# Fitting a nanobody to a helical face of an acyl carrier protein

A surface that mixes charged and nonpolar side chains poses a chemical problem. Covering its hydrocarbon is usually favorable, but covering a neighboring charge strips away water that the binder must replace with a suitable partner. The site studied here, on an acyl carrier protein from Actinomycetes, was such a surface: mostly helical, with acidic and basic residues set among leucines, prolines and a tryptophan.

Target sequence: ATTPVPLPAQSTDDTGTPWRDALAGLPPAERRHRVMDLVRLRTATVLGHSDPAAIEPHRGFTALGFDSLASVRLRTALAETTGLTLPSSVVFDHPDPAALTDYLVTRLDGAHAPARP

Starting binder, a nanobody (VHH) of 118 residues: QVQLVESGGGLVQAGGSLRLSCAASGSISNIGSIGWYRQAPGKERELVAAIYLSLGRTYYADSVKGRFTISRDNAKNTVYLQMNSLKPEDTAVYYCAAFDLVTGRLYWGQGTQVTVSS

Computed backbone of the complex, before any changes:
């Protein structure tokens, strides 16, 4: 072969960190964009929306129609996807998708090192 | 799973242009972004440009800003990289990659060679 590089996404580091590993080496803005996309996807799923585009980043979860069950479902989905342990209050503490995204970005890369180039 | 088919690479003189295509098929509902990476001989693979499908945002590495444009044909599930004002340092294998939001995995195409002669 003329294809010189194996696929890094097939790494066997699956101990709850594939999402965290996928962010490594990306510029900070790109890490944030990926996490925002995740939050919007999961929020849409919890609300029964077919399209994440309906989830405006700065519109609060209460305004989007969240109740306590939806908040638990979102927390659970994000914890499972990211491998993070999230406080039970996380949706209350970070009350719109943008705020939640910023929190998750901090948790996903702030525990490992300063931002990478 | 998702499959990516790249096309459009080749040999071009410095200052010239090429347009790369990345056609996505299969299970694309969880794909949050599609990006172009490149790897020159002896260098690490680097992200060159990306398009984020939910919000339509784009990213460009500083080395290609103003010269490369990433775009998407919504009807065809195809992402393009228009590369203008090409320089010899743009010579690399270019890879299309799709990011699966649920698994956190990147799915890669086979790569297409771009060679820019001086």

Residues are numbered sequentially along each chain, not by an antibody scheme. All structures were computed, and all binding outcomes are predictions drawn from them rather than measurements. Each design was made from, and compared with, the best one so far, called the template. Edits always refer to the binder.

At the start, the binder's CDR2 loop lay against the target's Pro27, Glu30, His33 and Arg40. CDR3 covered the target's Trp19, Ala22, Arg34, Asp37, Leu38 and Leu41, and the binder's framework Tyr37 hydrogen-bonded to that same Arg34.

## 1. Phe99His

The Phe99His variant's predicted affinity for the target was lower than the template's. In CDR3, Phe99 had rested against the target's Trp19, Ala22 and Arg34, whereas the histidine variant could not be placed reliably. A smaller, more polar ring was probably a poorer cover for this largely hydrocarbon patch. The edit was dropped.

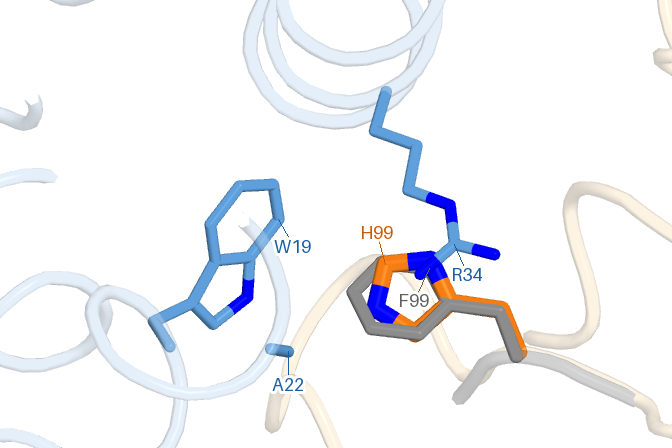
Phe99His laid onto the template's pose near the target's Trp19, Ala22 and Arg34, with the old side chain gray, the new one orange and target residues blue. Throughout, dashed lines are the polar contacts of just the one model drawn; the text goes by what most predictions agree on, which may be fewer bonds.

## 2. Tyr52Gln

With Tyr52Gln, affinity was expected to stay about the same. Tyr52, in CDR2, had hydrogen-bonded to the target's Glu30 and leaned on both Glu30 and His33. Glutamine instead touched and hydrogen-bonded to the target's Asp37. One acidic partner apparently substituted for another, and with no clear gain the template kept its tyrosine.

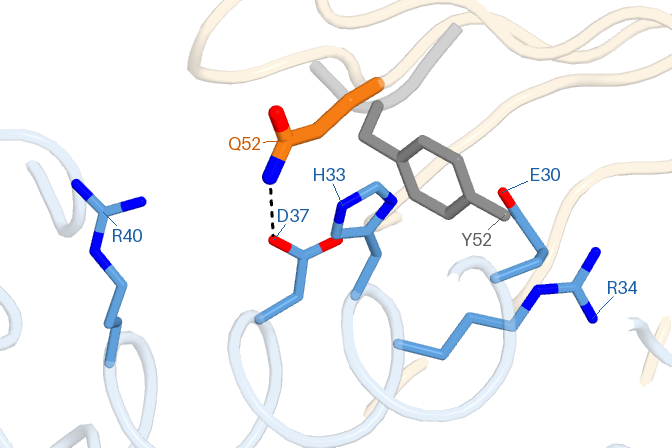
Tyr52Gln among the target's Glu30, His33, Arg34, Asp37 and Arg40.

## 3. Ser54Lys

The Ser54Lys variant was predicted to bind the target worse. Ser54, in CDR2, had formed a hydrogen bond with the target's Arg40; with lysine, the modeled placement was uncertain. Bringing a positive charge toward that arginine was a plausible cause, and the edit was discarded.

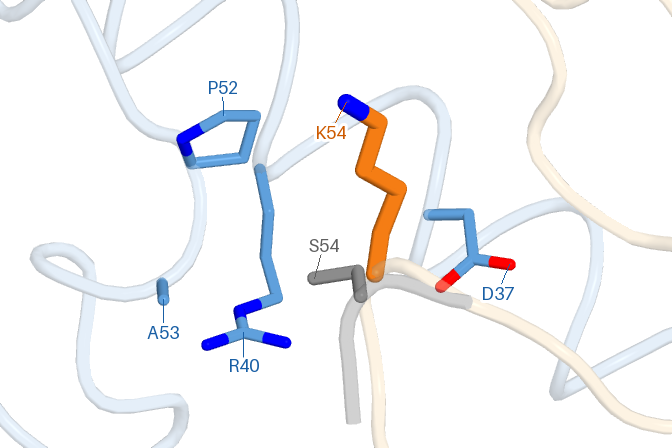
Ser54Lys laid onto the template's pose beside the target's Asp37, Arg40, Pro52 and Ala53.

## 4. Asn30Ser/Val102Leu/Leu106Tyr

When the binder took on Asn30Ser/Val102Leu/Leu106Tyr, its predicted engagement with the target was enhanced. Position 30, in CDR1, only grazed the target's Leu41 before and after. In CDR3, Val102 had skimmed the target's Trp19, Leu41, Arg42 and Thr81, while the longer leucine settled against Leu41 and Arg42. Leu106 had scarcely reached the target's Arg34, but tyrosine hydrogen-bonded to it.

Both CDR3 edits turned marginal contacts into definite ones, although their contributions could not be separated. All three edits entered the template.

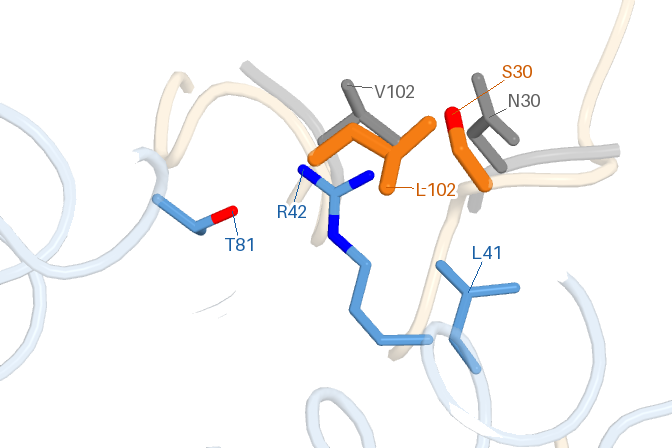
Val102Leu and Asn30Ser with the target's Leu41, Arg42 and Thr81.

## 5. Leu101Met

Leu101Met gave a far lower predicted affinity than the template. Leu101, in CDR3, had nestled against the target's Asp37, Leu38 and Leu41 while its backbone hydrogen-bonded to Trp19. The methionine variant yielded no trustworthy arrangement. Since both side chains are nonpolar, the loss suggested that leucine's compact, branched shape mattered. Leucine stayed.

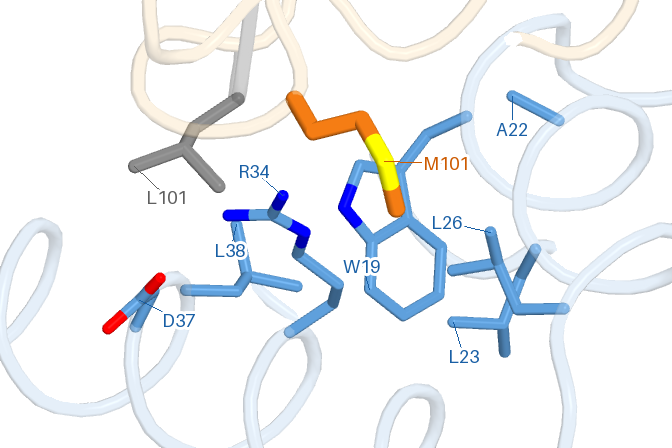
Leu101Met with nearby target residues, including Trp19, Arg34, Asp37 and Leu38.

## 6. Tyr59Trp

In the case of Tyr59Trp, affinity was expected to decrease. Either ring at this CDR2 position lay against the target's Pro27 and Glu30, so the contacts did not explain the loss. The larger ring found no additional partner and was not kept.

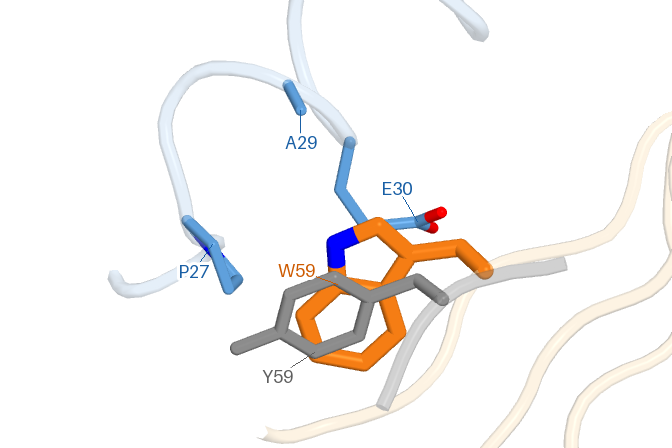
Tyr59Trp next to the target's Pro27, Ala29 and Glu30.

## 7. Tyr52Gly

The Tyr52Gly variant bound far worse in the prediction. Glycine left no side chain to replace tyrosine's hydrogen bond to the target's Glu30 or its contact with His33, and no dependable complex emerged. Because glutamine had been tolerated, the position seemed to need a side chain able to reach and hydrogen-bond to the target, though not necessarily a ring. Glycine may also have loosened CDR2. The template was unchanged.

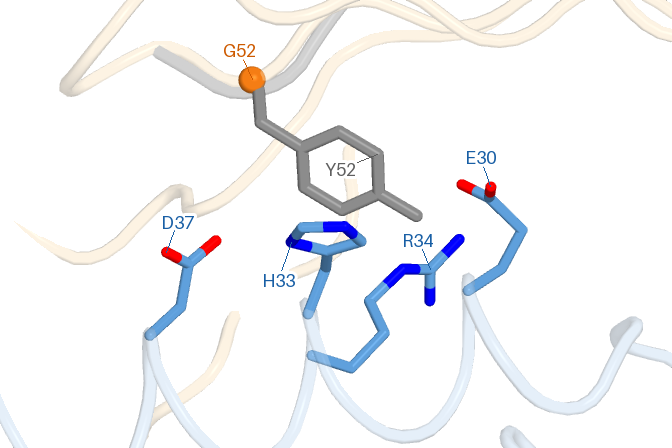
Tyr52Gly laid onto the template's pose near the target's Glu30, His33, Arg34 and Asp37.

## 8. Gly32Tyr/Tyr59Arg/Asp100Asn

Once the binder carried Gly32Tyr/Tyr59Arg/Asp100Asn, its modeled engagement was severely impaired. Gly32 in CDR1 had just brushed the target's Asp37, and Asp100 in CDR3 its Trp19, while Tyr59 had covered Pro27 and Glu30. The variant's position on the target was uncertain. Crowding at 32, loss of the ring at 59 or the charge changes could each have contributed, and the set was dropped.

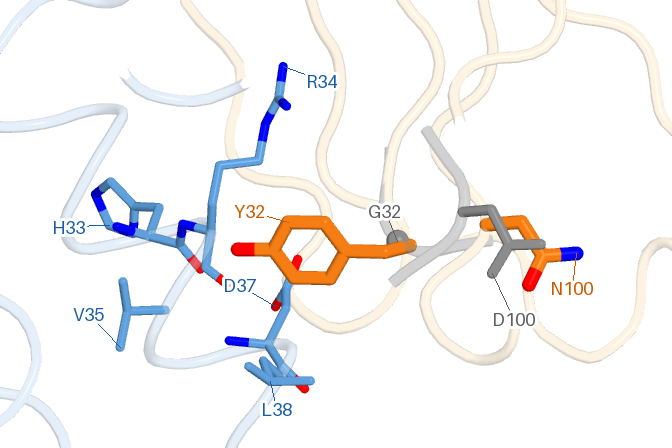
Gly32Tyr and Asp100Asn laid onto the template's pose, with the target's His33, Arg34, Val35, Asp37 and Leu38.

## 9. Ser54Phe

Compared with the template, the Ser54Phe variant had a far higher predicted affinity. Serine's hydrogen bond to the target's Arg40 gave way to a ring lying against Asp37, Arg40, Leu41, Pro52 and Ala53. Burying this broad patch, which included the hydrocarbon portions of charged side chains, probably outweighed an exposed hydrogen bond. It also suggested that lysine's difficulty here had been charge or shape rather than size alone. Phe54 joined the template.

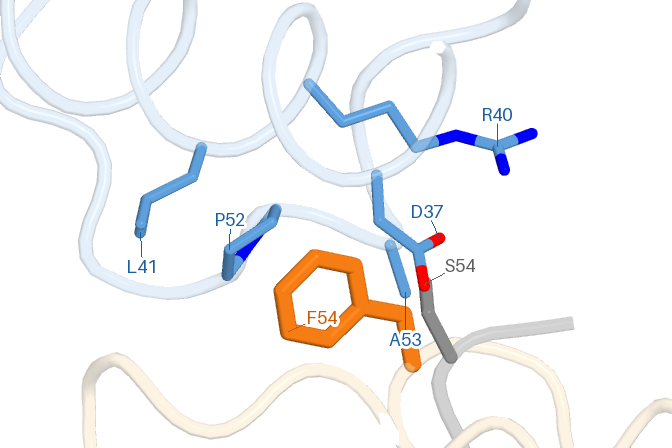
Ser54Phe with the target's Asp37, Arg40, Leu41, Pro52 and Ala53.

## 10. Leu101Tyr

With Leu101Tyr, affinity was expected to fall sharply. In the current template, Leu101 fitted among the target's Trp19, Asp37, Leu38 and Leu41 and kept its backbone hydrogen bond to Trp19. Tyrosine produced no convincing placement. As with methionine, a mismatch of shape seemed likely, here compounded by bulk and a polar hydroxyl. Leucine was retained.

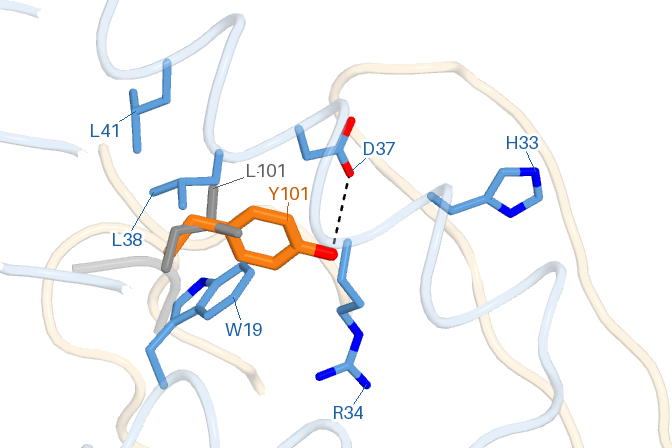
Leu101Tyr near the target's Trp19, His33, Arg34, Asp37, Leu38 and Leu41.

## 11. Gly32Glu

The Gly32Glu variant was predicted to bind much worse. Where glycine had hardly met the target's Asp37, glutamate pressed against Arg34 and Asp37, forming a salt bridge with the former but bringing like charge close to the latter. The binder's Arg57 gained a salt bridge to the target's Glu30. However, Tyr52 lost the hydrogen bond and contact it had by now made with the target's Arg34, and Tyr59 left the target's Pro27.

Repulsion and disturbed neighbors apparently cost more than the new salt bridges returned. Glycine stayed.

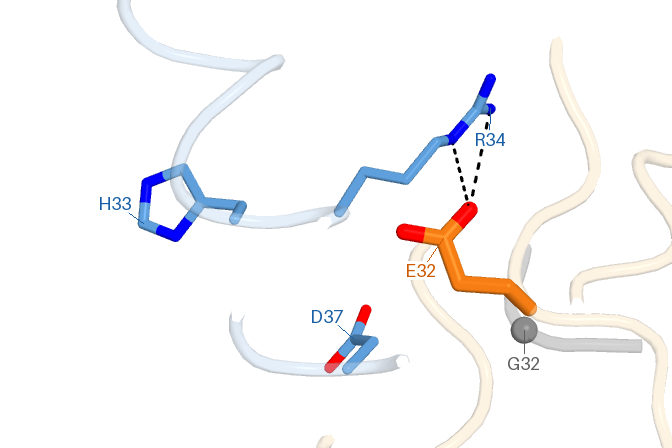
Gly32Glu beside the target's His33, Arg34 and Asp37.

## 12. Tyr106Phe

When the binder took on Tyr106Phe, its predicted engagement was greatly weakened. Tyr106 had hydrogen-bonded to the target's Arg34 and to the backbone of Ala22. Phenylalanine still touched Ala22 but made neither bond, and the binder's Leu55 shifted from the target's Ala53 to His33. Since the edit removed only a hydroxyl, that group's hydrogen bonding was probably important. The template kept tyrosine.

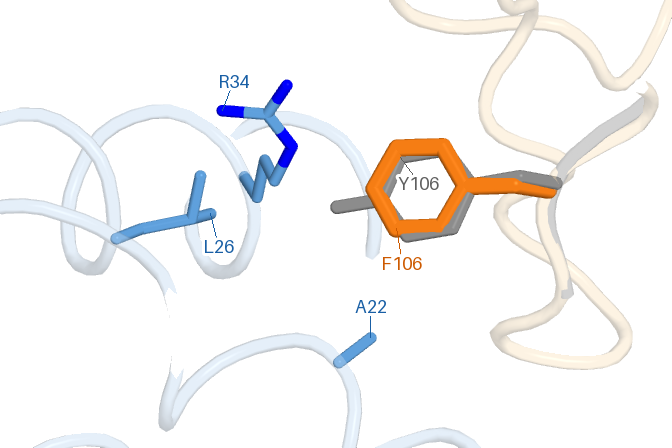
Tyr106Phe with the target's Ala22, Leu26 and Arg34.

## 13. Leu101Phe/Thr103Ala/Gly104Met

The computed affinity of the Leu101Phe/Thr103Ala/Gly104Met variant was far below the template's. The binder also sat differently. Phe101 abandoned leucine's site for the target's Leu23, Ala24, Arg31 and Leu108, and its backbone bonded to Arg20 instead of Trp19. Positions 103 and 104 had lightly touched the target around Pro18 and Trp19; now Ala103 grazed its Asp13, and Met104 lay against its Arg20 and Leu84.

The enlarged CDR3 may no longer have fitted the original site, but no single edit could be blamed. None was carried forward.

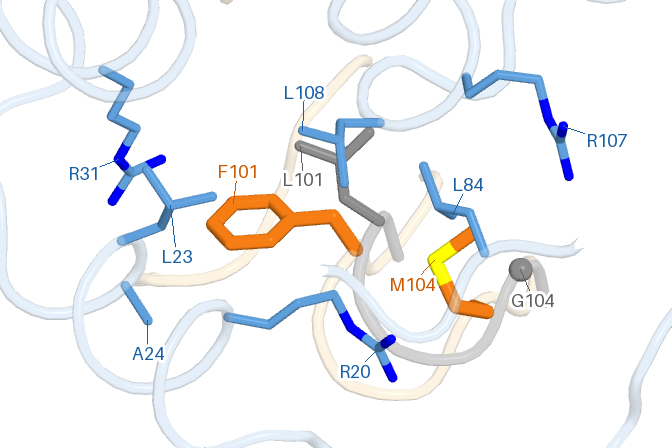
Leu101Phe and Gly104Met, with the old binder laid onto the new pose, near target residues including Arg20, Leu23, Arg31, Leu84 and Leu108.

## 14. Ser33Asp

With Ser33Asp, affinity was expected to increase. Ser33, in CDR1, had made only glancing contact with the target's Arg34, whereas aspartate formed a salt bridge with it. The binder's Tyr106 came to rest against that arginine while losing its bond to the target's Ala22 backbone, and Tyr52 released the arginine.

Unlike Glu32, this carboxylate reached Arg34 without a close approach to the target's Asp37, which plausibly explained the opposite outcome. Asp33 entered the template.

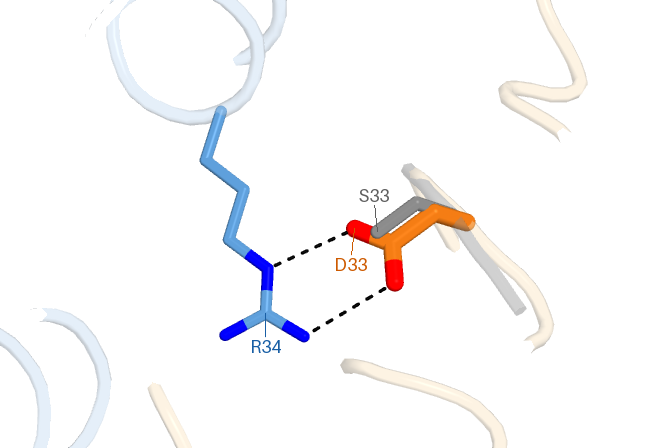
Ser33Asp and the target's Arg34.

## 15. Thr103Asp

The Thr103Asp variant bound worse in the prediction. Both residues at this CDR3 position only skimmed the target's Pro18 and Trp19. Elsewhere, the binder's Arg105 lost contact with Pro18, while Tyr52 gained contact with the target's Glu30. These small shifts gave no clear explanation, though the new charge had found no partner on the target. Threonine stayed.

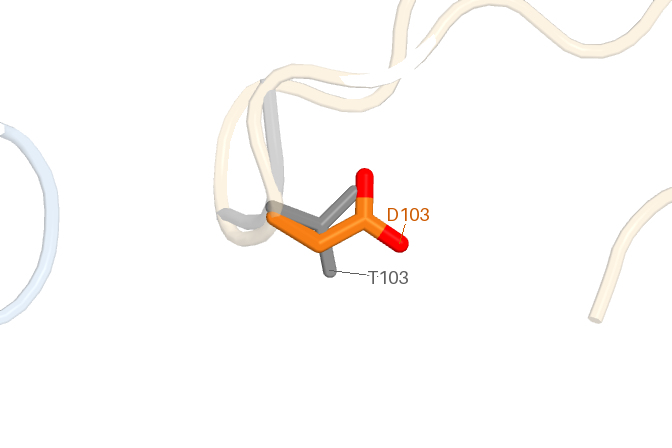
Thr103Asp, with no target residue close enough to be drawn.

## 16. Leu55Phe/Arg57Lys/Leu101Arg

Once the binder carried Leu55Phe/Arg57Lys/Leu101Arg, its modeled engagement was strongly impaired. In CDR2, position 55 exchanged the target's Ala53 for Asp37 and Arg40, while lysine kept arginine's contact with the target's His33. Arg101 still touched the target's Leu41 and formed a salt bridge with Asp37, but lost Leu38 and Trp19, including the backbone hydrogen bond. The binder's Tyr52 gained contact with the target's Glu30, while Phe54 lost Asp37, Arg40 and Leu41.

Two well-fitted nonpolar residues had thus been disturbed, which probably outweighed the salt bridge, although the edits were not tested separately. The set was dropped.

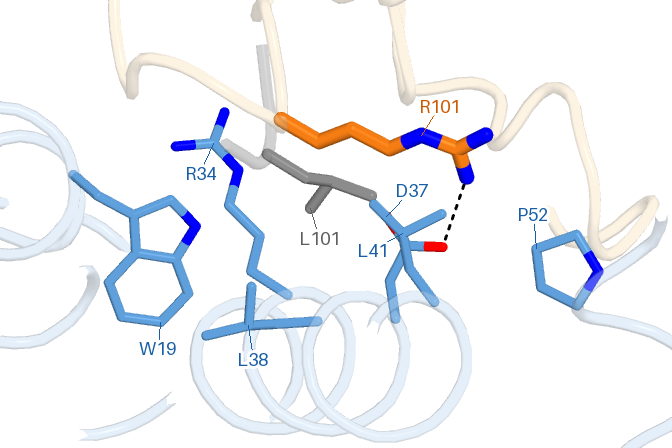
Leu101Arg with the target's Trp19, Arg34, Asp37, Leu38, Leu41 and Pro52.

## The final design

The best design was number 14, carrying Asn30Ser/Ser33Asp/Ser54Phe/Val102Leu/Leu106Tyr. It was predicted to bind far better than the starting nanobody, and its interface was modeled with confidence.

Final sequence: QVQLVESGGGLVQAGGSLRLSCAASGSISSIGDIGWYRQAPGKERELVAAIYLFLGRTYYADSVKGRFTISRDNAKNTVYLQMNSLKPEDTAVYYCAAFDLLTGRYYWGQGTQVTVSS

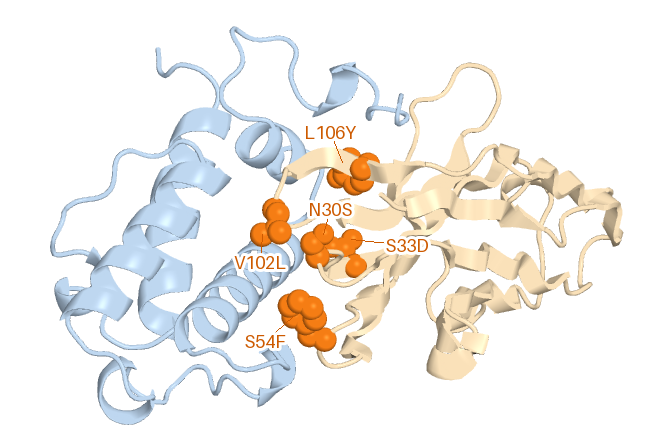
The whole final complex, with the target pale blue, the binder pale orange and the side chains that differ from the start as orange spheres.

## What this target wants from a binder

The predictions favored closely fitted nonpolar side chains at three binder positions: Phe54 on the patch formed by the target's Asp37, Arg40, Leu41, Pro52 and Ala53; Leu101 among its Trp19, Asp37, Leu38 and Leu41; and Phe99 over its Trp19, Ala22 and Arg34. Leu102 added contact with the target's Leu41 and Arg42, though its benefit was never isolated.

Among the polar contacts, they favored a carboxylate at binder position 33 and a tyrosine hydroxyl at 106, both directed at the target's Arg34. Position 52 accepted tyrosine or glutamine, each hydrogen-bonding to a target acid, and tyrosine was preferred to tryptophan at 59.

The predictions argued against replacing Leu101, even with methionine, and against histidine at 99, glycine at 52, lysine at 54 and aspartate at 103. Position 32 fared best as glycine, without an acid facing the target's Asp37. A new salt bridge was favored only when it avoided like charges and left the main nonpolar contacts in place.